# Reading a minibinder's interface with a GspH domain protein

The target was a general secretion pathway GspH domain-containing protein, of which this sequence may be a single domain.

Target sequence: MGGMQLRSSGKEIANQLRMVRAQAIARGEAQRFVIEPQQHRWQGADGKAGDVSARLQLAFEGAAQLATAPGQGVIEFHPDGGSSGGRIRLQQGSAEWRIDVGWLTGEIRSGPWRGEP

The starting binder had 66 residues: MTPQEFLERILERIEEEGGNLPDERIKELIREAMERQGLILPSMSEADIEEQVELALKAVKELMAQ

Folding the sequences together gives this model.
């Protein structure tokens, strides 16, 4: 049960990031993905918002200057496909799902993480 | 700063240093600029950082070849 929530939430967030990136390219305007780890929610493409199970721990690393509230994580995609970069981690027990957004290309990588130094 | 603006800044630095820099020097410039722009995340490994530096180096060299 927990492993399914981890994988499904991670895949949903990664898909939303890809959609926000596509919108930035298509509209020729910067577009933002927002995640609020303490509130277990996110906002993605076209104003779509979603919740993440309270059983998962969320963490975000990225450009702090884009946040408009404490604890808020923002990833901004640009018309050229690049981004502000960031890393979203979803955890349950010892299991972790990582989503990395490349700064230069905006590439979104998503999957289970196996703890390498 | 956008990725395009970042790359243009690197090109300006290359020109300031004489315009013919070895790849290793260009990588140093890229990493220093990434550090200043907050693009190196606390949890990034050295392999993560090197991957991003290599991508930027490739982009710089493509722009130089135009």
């Amino acid at each position: 049960m927990g492993g399914m929530q981890l994988r499904s939430s991670g895949k949903e967030i990664a898909n939303q990031l890809r959609m926000v990136r596509a919108q930035a390219i298509a509209r020729g305007e910067a577009q933002r993905f927002v995640i609020e780890p303490q509130q277990h929610r996110w906002q993605g493409a076209d104003g779509k918002a979603g919740d993440v199970s309270a059983r998962l721990q969320l963490a975000f690393e990225g450009a702090a200057q884009l946040a408009t509230a404490p604890g808020q994580g923002v990833i901004e995609f640009h018309p050229d496909g690049g981004s502000s970069g960031g890393r979203i981690r979803l955890q349950q027990g010892s299991a972790e799902w990582r989503i990395d957004v490349g700064w230069l290309t905006g590439e979104i990588r998503s999957g289970p993480w196996r703890g390498e130094p | 700063m956008t990725p395009q603006e970042f790359l243009e800044r690197i090109l300006e630095r290359i020109e300031e240093e004489g315009g013919n820099l070895p790849d290793e020097r260009i990588k140093e410039l890229i990493r220093e600029a990434m550090e200043r722009q907050g693009l190196i995340l606390p949890s990034m490994s050295e392999a993560d950082i090197e991957e991003q530096v290599e991508l930027a180096l490739k982009a710089v060299k493509e722009l130089m070849a135009q």

The site spanned target strands, including E61, G86 and R87, and loops bearing H78, G82, W103 and L104. Binder residues P3, F6, L7 and L39 lay against those loops, while L41, P42 and S43 met the strands. In the binder's third helix, D48 and E51 formed salt bridges with target R87 and R109, respectively.

All structures and binding outcomes here were computed, not measured. Each design was made from and compared with the working design, the best one so far.

## 1. L41Y and A56K

The L41Y and A56K changes were predicted to hurt binding. In the binder's loop, tyrosine kept leucine's contacts with target E61, G86 and R87, reached G62 and hydrogen-bonded to the G86 backbone. K56, in helix 3, leaned on target W103. However, binder S43 lost its backbone hydrogen bond to R87, and D48 its salt bridge. Those losses may have outweighed the gains, though neither mutation could be blamed individually.

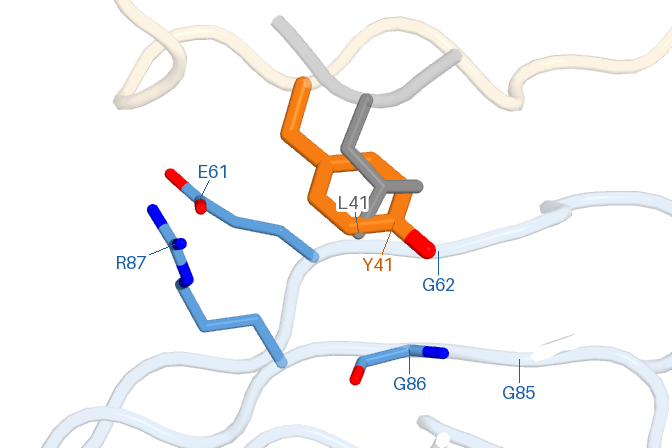
L41Y near target E61, G86 and R87, with the old side chain gray, the new one orange and target residues blue. Throughout, dashed lines are the polar contacts of just the one model drawn; a bond that most other predictions lack is treated as absent in the text.

## 2. S43N

S43N made the binder a much poorer predicted partner for the target. The loop serine had hydrogen-bonded to target E61 and R87 through both backbone and side chain. With asparagine, no reliable binding arrangement emerged. Asparagine also forms hydrogen bonds, but its larger amide probably did not fit the same geometry.

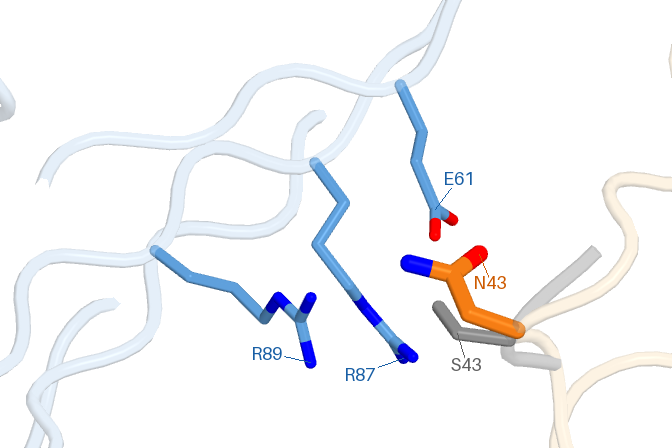
S43N laid onto the earlier design's pose, beside target E61, R87 and R89.

## 3. L41S

Against the working design, L41S ranked far lower for predicted binding. Leucine had covered target E61, G86 and R87, whereas the serine variant could not be placed with confidence. Glycine leaves a strand's surface exposed, and the stems of charged residues offer nonpolar surface, so this patch plausibly needed a larger, greasier side chain.

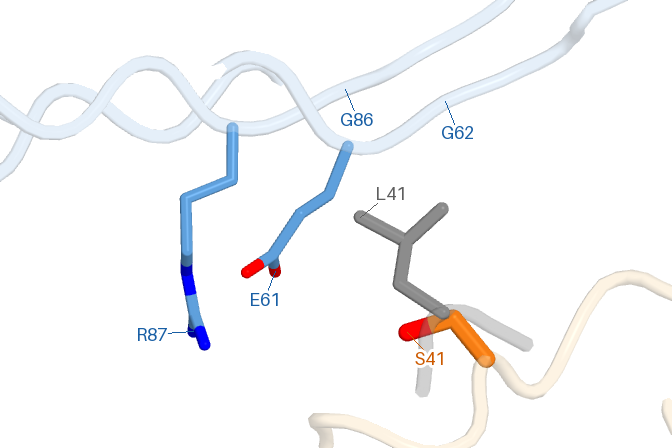
L41S beside target E61, G62, G86 and R87.

## 4. F6E and S45F

The expected effect of F6E and S45F on affinity was detrimental. In helix 1, glutamate still touched target W103, but put a charge where an aromatic ring had been. In the loop, F45 rested on target W113 and P117, where serine had only grazed P117. The binder shifted, and its P3 left target G82 and L104, suggesting that the new contacts came at the expense of established ones.

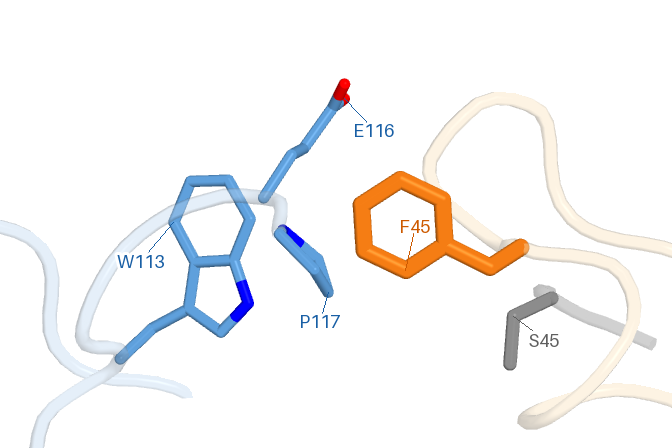
S45F near target W113, E116 and P117.

## 5. D48S and Q52S

Together, D48S and Q52S severely hurt predicted binding and left the binder's position uncertain. Both lay in helix 3, where D48 had paired with target R87 and Q52 had brushed G102 and W103. Removing the salt bridge was the likelier cause, although the mutations were not separated.

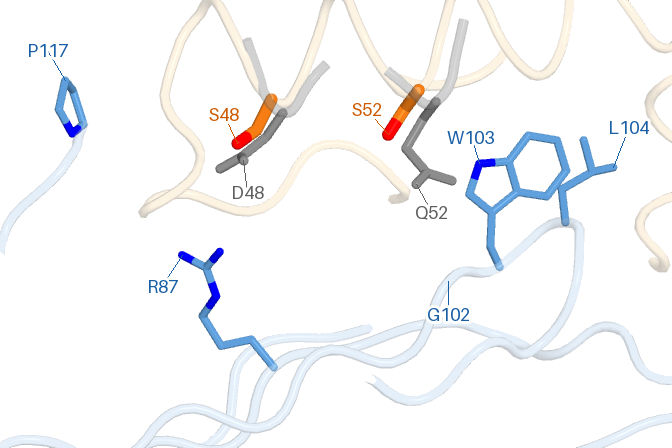
D48S and Q52S with target R87, G102, W103 and L104.

## 6. L55Y

L55Y made the binder engage the target less well in the prediction. The helix 3 leucine had only skimmed target L104. Tyrosine extended toward E107 and R109 too, but all its contacts remained marginal. They showed no real gain and did not explain the decline.

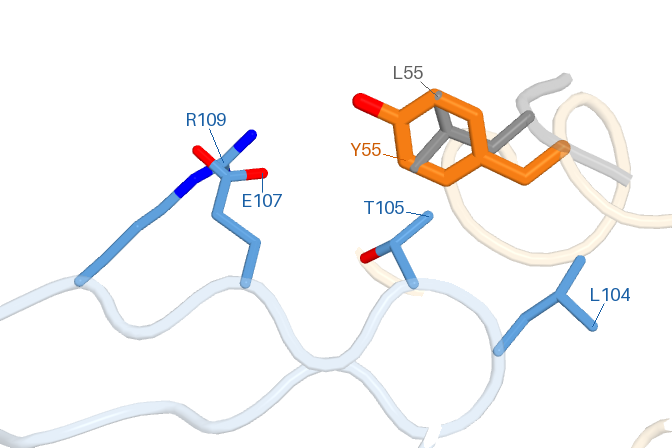
L55Y near target L104, T105, E107 and R109.

## 7. P3F

The P3F variant fell far below the working design in predicted binding. Proline, at the start of helix 1, had nestled against target H78, G82 and L104. Phenylalanine gave no trustworthy complex, perhaps because its ring was too bulky for the space between the target's loops.

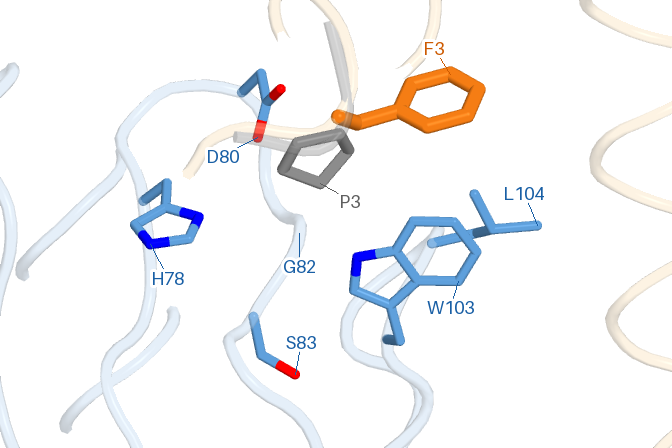
P3F among target H78, D80, G82, W103 and L104.

## 8. L39P and L41Q

For modelled affinity, L39P with L41Q was strongly detrimental, and no dependable pose was found. Binder L39 had contacted target W103, and L41 the patch around G86. Proline restricts the backbone and glutamine adds polarity, so either could have disturbed this loop.

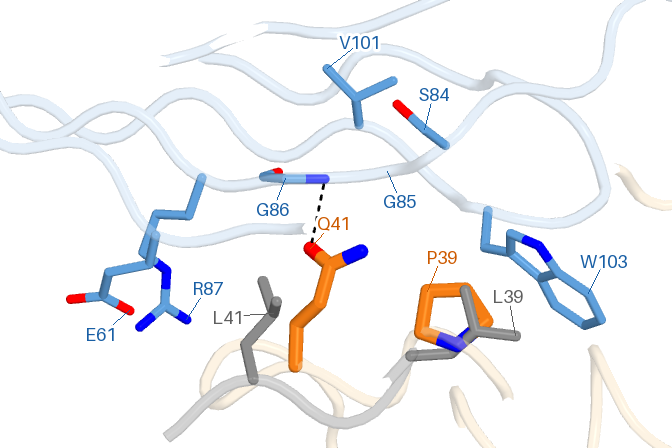
L39P and L41Q with target E61, G86, R87 and W103.

## 9. A56M

The A56M change weakened predicted binding. Alanine in helix 3 had made slight contact with target W103 and L104, while methionine pressed on W103. The added contact did not account for the result. Since the earlier design containing A56K also declined, this position may have had little room for long side chains.

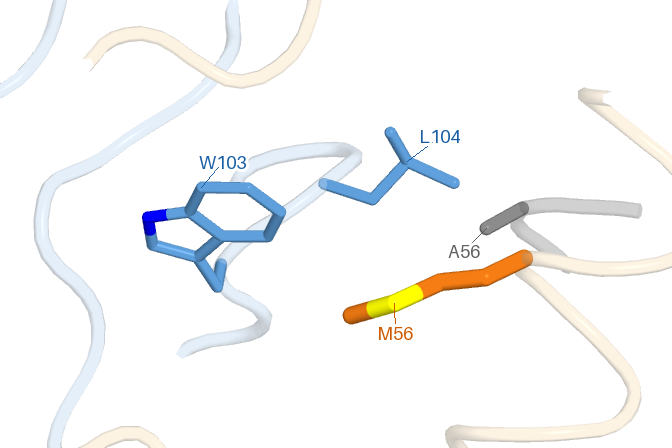
A56M beside target W103 and L104.

## 10. L39P

On its own, L39P was predicted to make the binder bind worse. Proline still touched target W103, but binder P3 lost contact with target G82, possibly through a subtle change in how the binder sat. The milder decline than in design 8 suggested that L41Q had contributed substantially there.

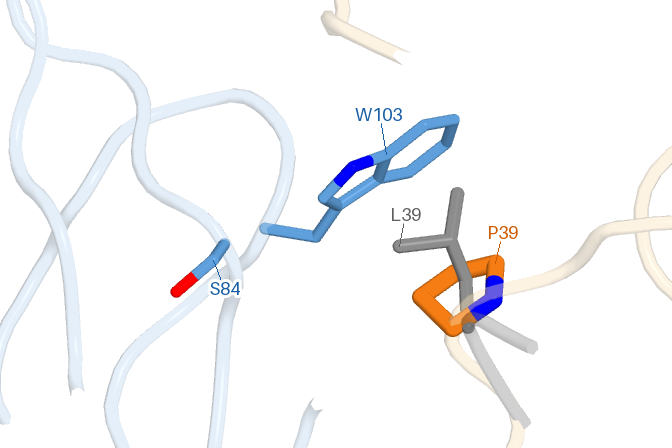
L39P near target S84 and W103.

## 11. F6M and D48E

Compared with the working design, the F6M and D48E variant ranked higher for predicted binding. Methionine kept the contact with target W103, and glutamate kept the R87 salt bridge despite approaching the like-charged target D100. Binder T2 also gained contact with target H78. A flexible nonpolar side chain or a longer acid may have fitted better, but their contributions were not isolated. Both were carried into the new working design.

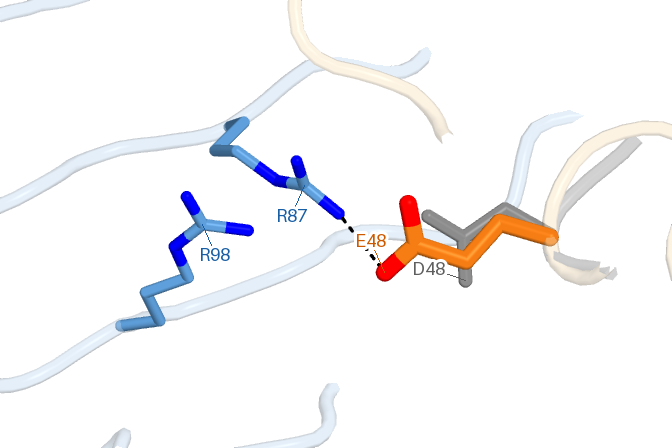
D48E with target R87 and R98.

## 12. M6F and L39P

The computed effect of M6F and L39P on affinity was unfavorable. Both binder positions still met target W103, so the contacts offered little explanation. Because L39P had already hurt by itself, this design could not establish whether methionine was preferable to phenylalanine at position 6.

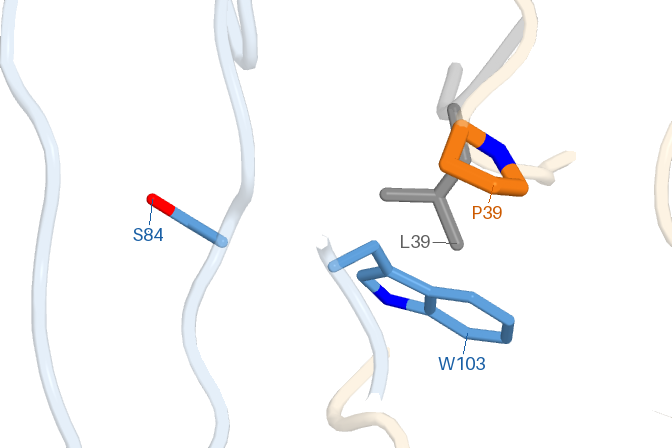
L39P alongside target S84 and W103.

## 13. M6I and L41K

The M6I and L41K changes hurt predicted binding badly. Isoleucine remained against target W103 and lysine against E61, G86 and R87, while binder T2 lost H78. Branching near the helix backbone or added charge in the loop might have been responsible.

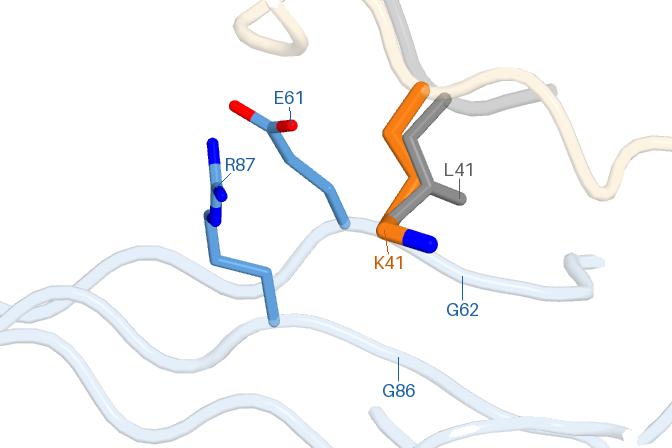
L41K near target E61, G62, G86 and R87.

## 14. L41K

L41K alone made the binder bind much worse in the model, so it needed no help from M6I to cause a large loss. Lysine touched the same target residues as leucine but formed no salt bridge with E61. An uncompensated positive charge near R87 was a plausible cost: having the same neighbors did not mean having suitable chemistry.

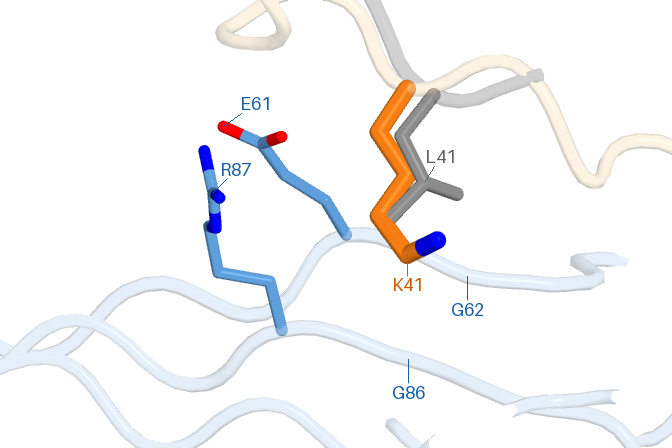
L41K against target E61, G86 and R87.

## 15. P3A and E51H

Measured against the working design only by prediction, the P3A and E51H variant ranked far higher for binding. Proline had contacted target G82, W103 and L104. Alanine kept the latter two, and the backbones of binder A3 and Q4 now hydrogen-bonded to target D80. In helix 3, H51 gave up the salt bridge and only grazed target R109.

Proline lacks a backbone NH, so replacing it plausibly let the helix's exposed amino end engage the aspartate. The poor result for P3F suggested that small size mattered too. Neither mutation was tested alone, and both joined the working design.

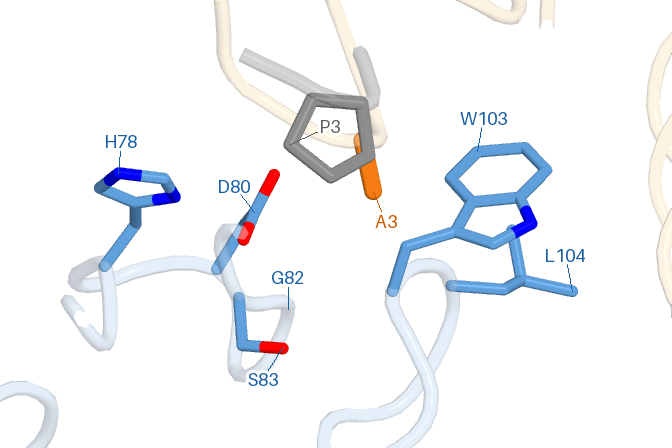
P3A among target H78, D80, G82, W103 and L104.

## 16. E48Q and Q52Y

The predicted effect of E48Q and Q52Y on affinity was sharply negative. Neutral Q48 avoided the charge conflict with target D100 but lost the R87 salt bridge. Y52 settled against target G102, and binder Q4 lost its bond to D80. As in design 5, the result pointed to the acid at position 48, with the caveat that position 52 changed both times.

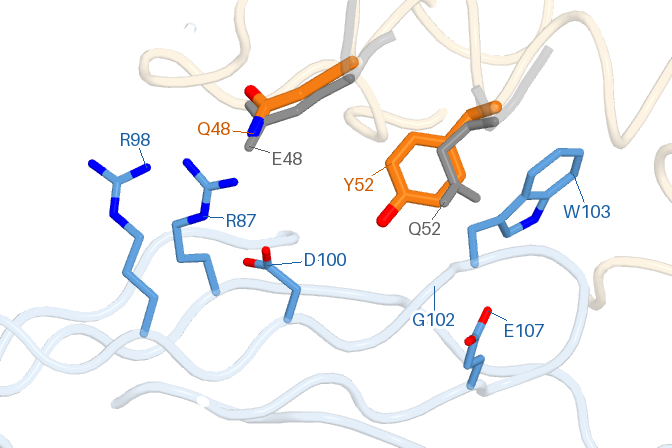
E48Q and Q52Y with target R87, D100, G102 and W103.

## 17. S43G

The S43G change was expected to hurt binding greatly. Glycine preserved the backbone hydrogen bonds to target E61 and R87 but lost those from the side chain, and may also have loosened the loop. Taken with S43N, this implied a need for both serine's hydroxyl and its compactness.

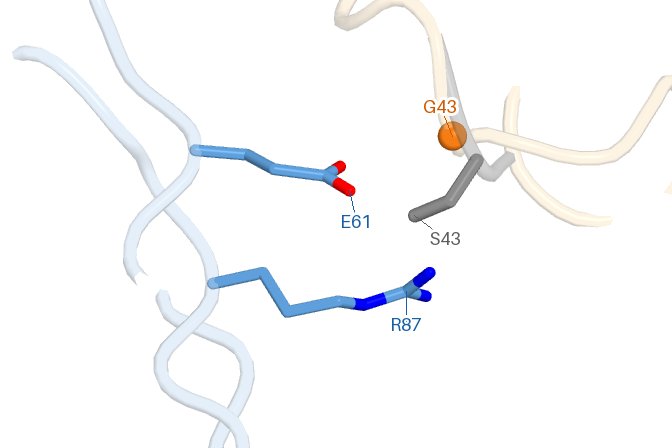
S43G beside target E61 and R87.

## 18. M44V and A59L

M44V and A59L left the binder far worse in predicted binding, without a credible docked arrangement. Loop residue M44 had scarcely reached target R87, while A59 in helix 3 had sat against L104. Leucine may have crowded that contact, or valine may have altered the loop.

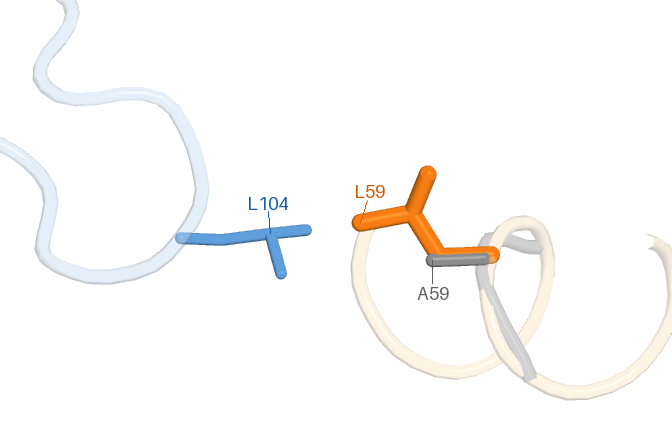
A59L laid onto the earlier design's pose, next to target L104.

## 19. M34E

M34E ranked above the working design for predicted binding and was kept. Methionine in helix 2 had rested against target W103. Glutamate maintained that contact and added a hydrogen bond, while binder Q52 also closed onto W103. Tryptophan's ring carries an NH donor, so a well-placed carboxylate could plausibly complement it while nonpolar neighbors covered the rest.

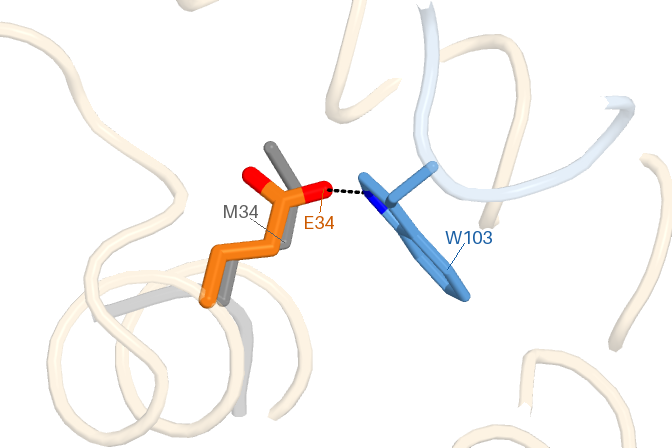
M34E beside target W103.

## What the target favored

The best design combined P3A, F6M, M34E, D48E and E51H. Its predicted binding was far better than that of the start, with a confidently modelled interface.

Final sequence: MTAQEMLERILERIEEEGGNLPDERIKELIREAEERQGLILPSMSEAEIEHQVELALKAVKELMAQ

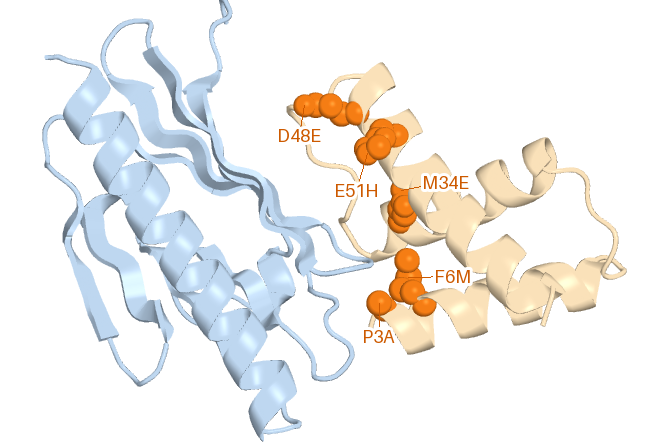
The final complex, with the target pale blue, the binder pale orange and side chains differing from the start as orange spheres.

Around target W103 and L104, the predictions favored mostly nonpolar contacts from binder A3, M6, L7, L39, A56 and A59, with E34 supplying a hydrogen bond to W103. At target D80, they favored a small residue at binder position 3 with a free backbone NH, although that mutation was accompanied by E51H.

On the strands, the predictions favored leucine at binder position 41 over target G86, serine at 43 bonding to E61 and R87, and probably an acid at 48 paired with R87. The salt bridge to target R109 appeared dispensable.

They argued against proline at binder position 39, polar or charged replacements at 41, and asparagine or glycine at 43. Extra bulk at 3, 55, 56 and possibly 59 was also disfavored, even where it added contacts.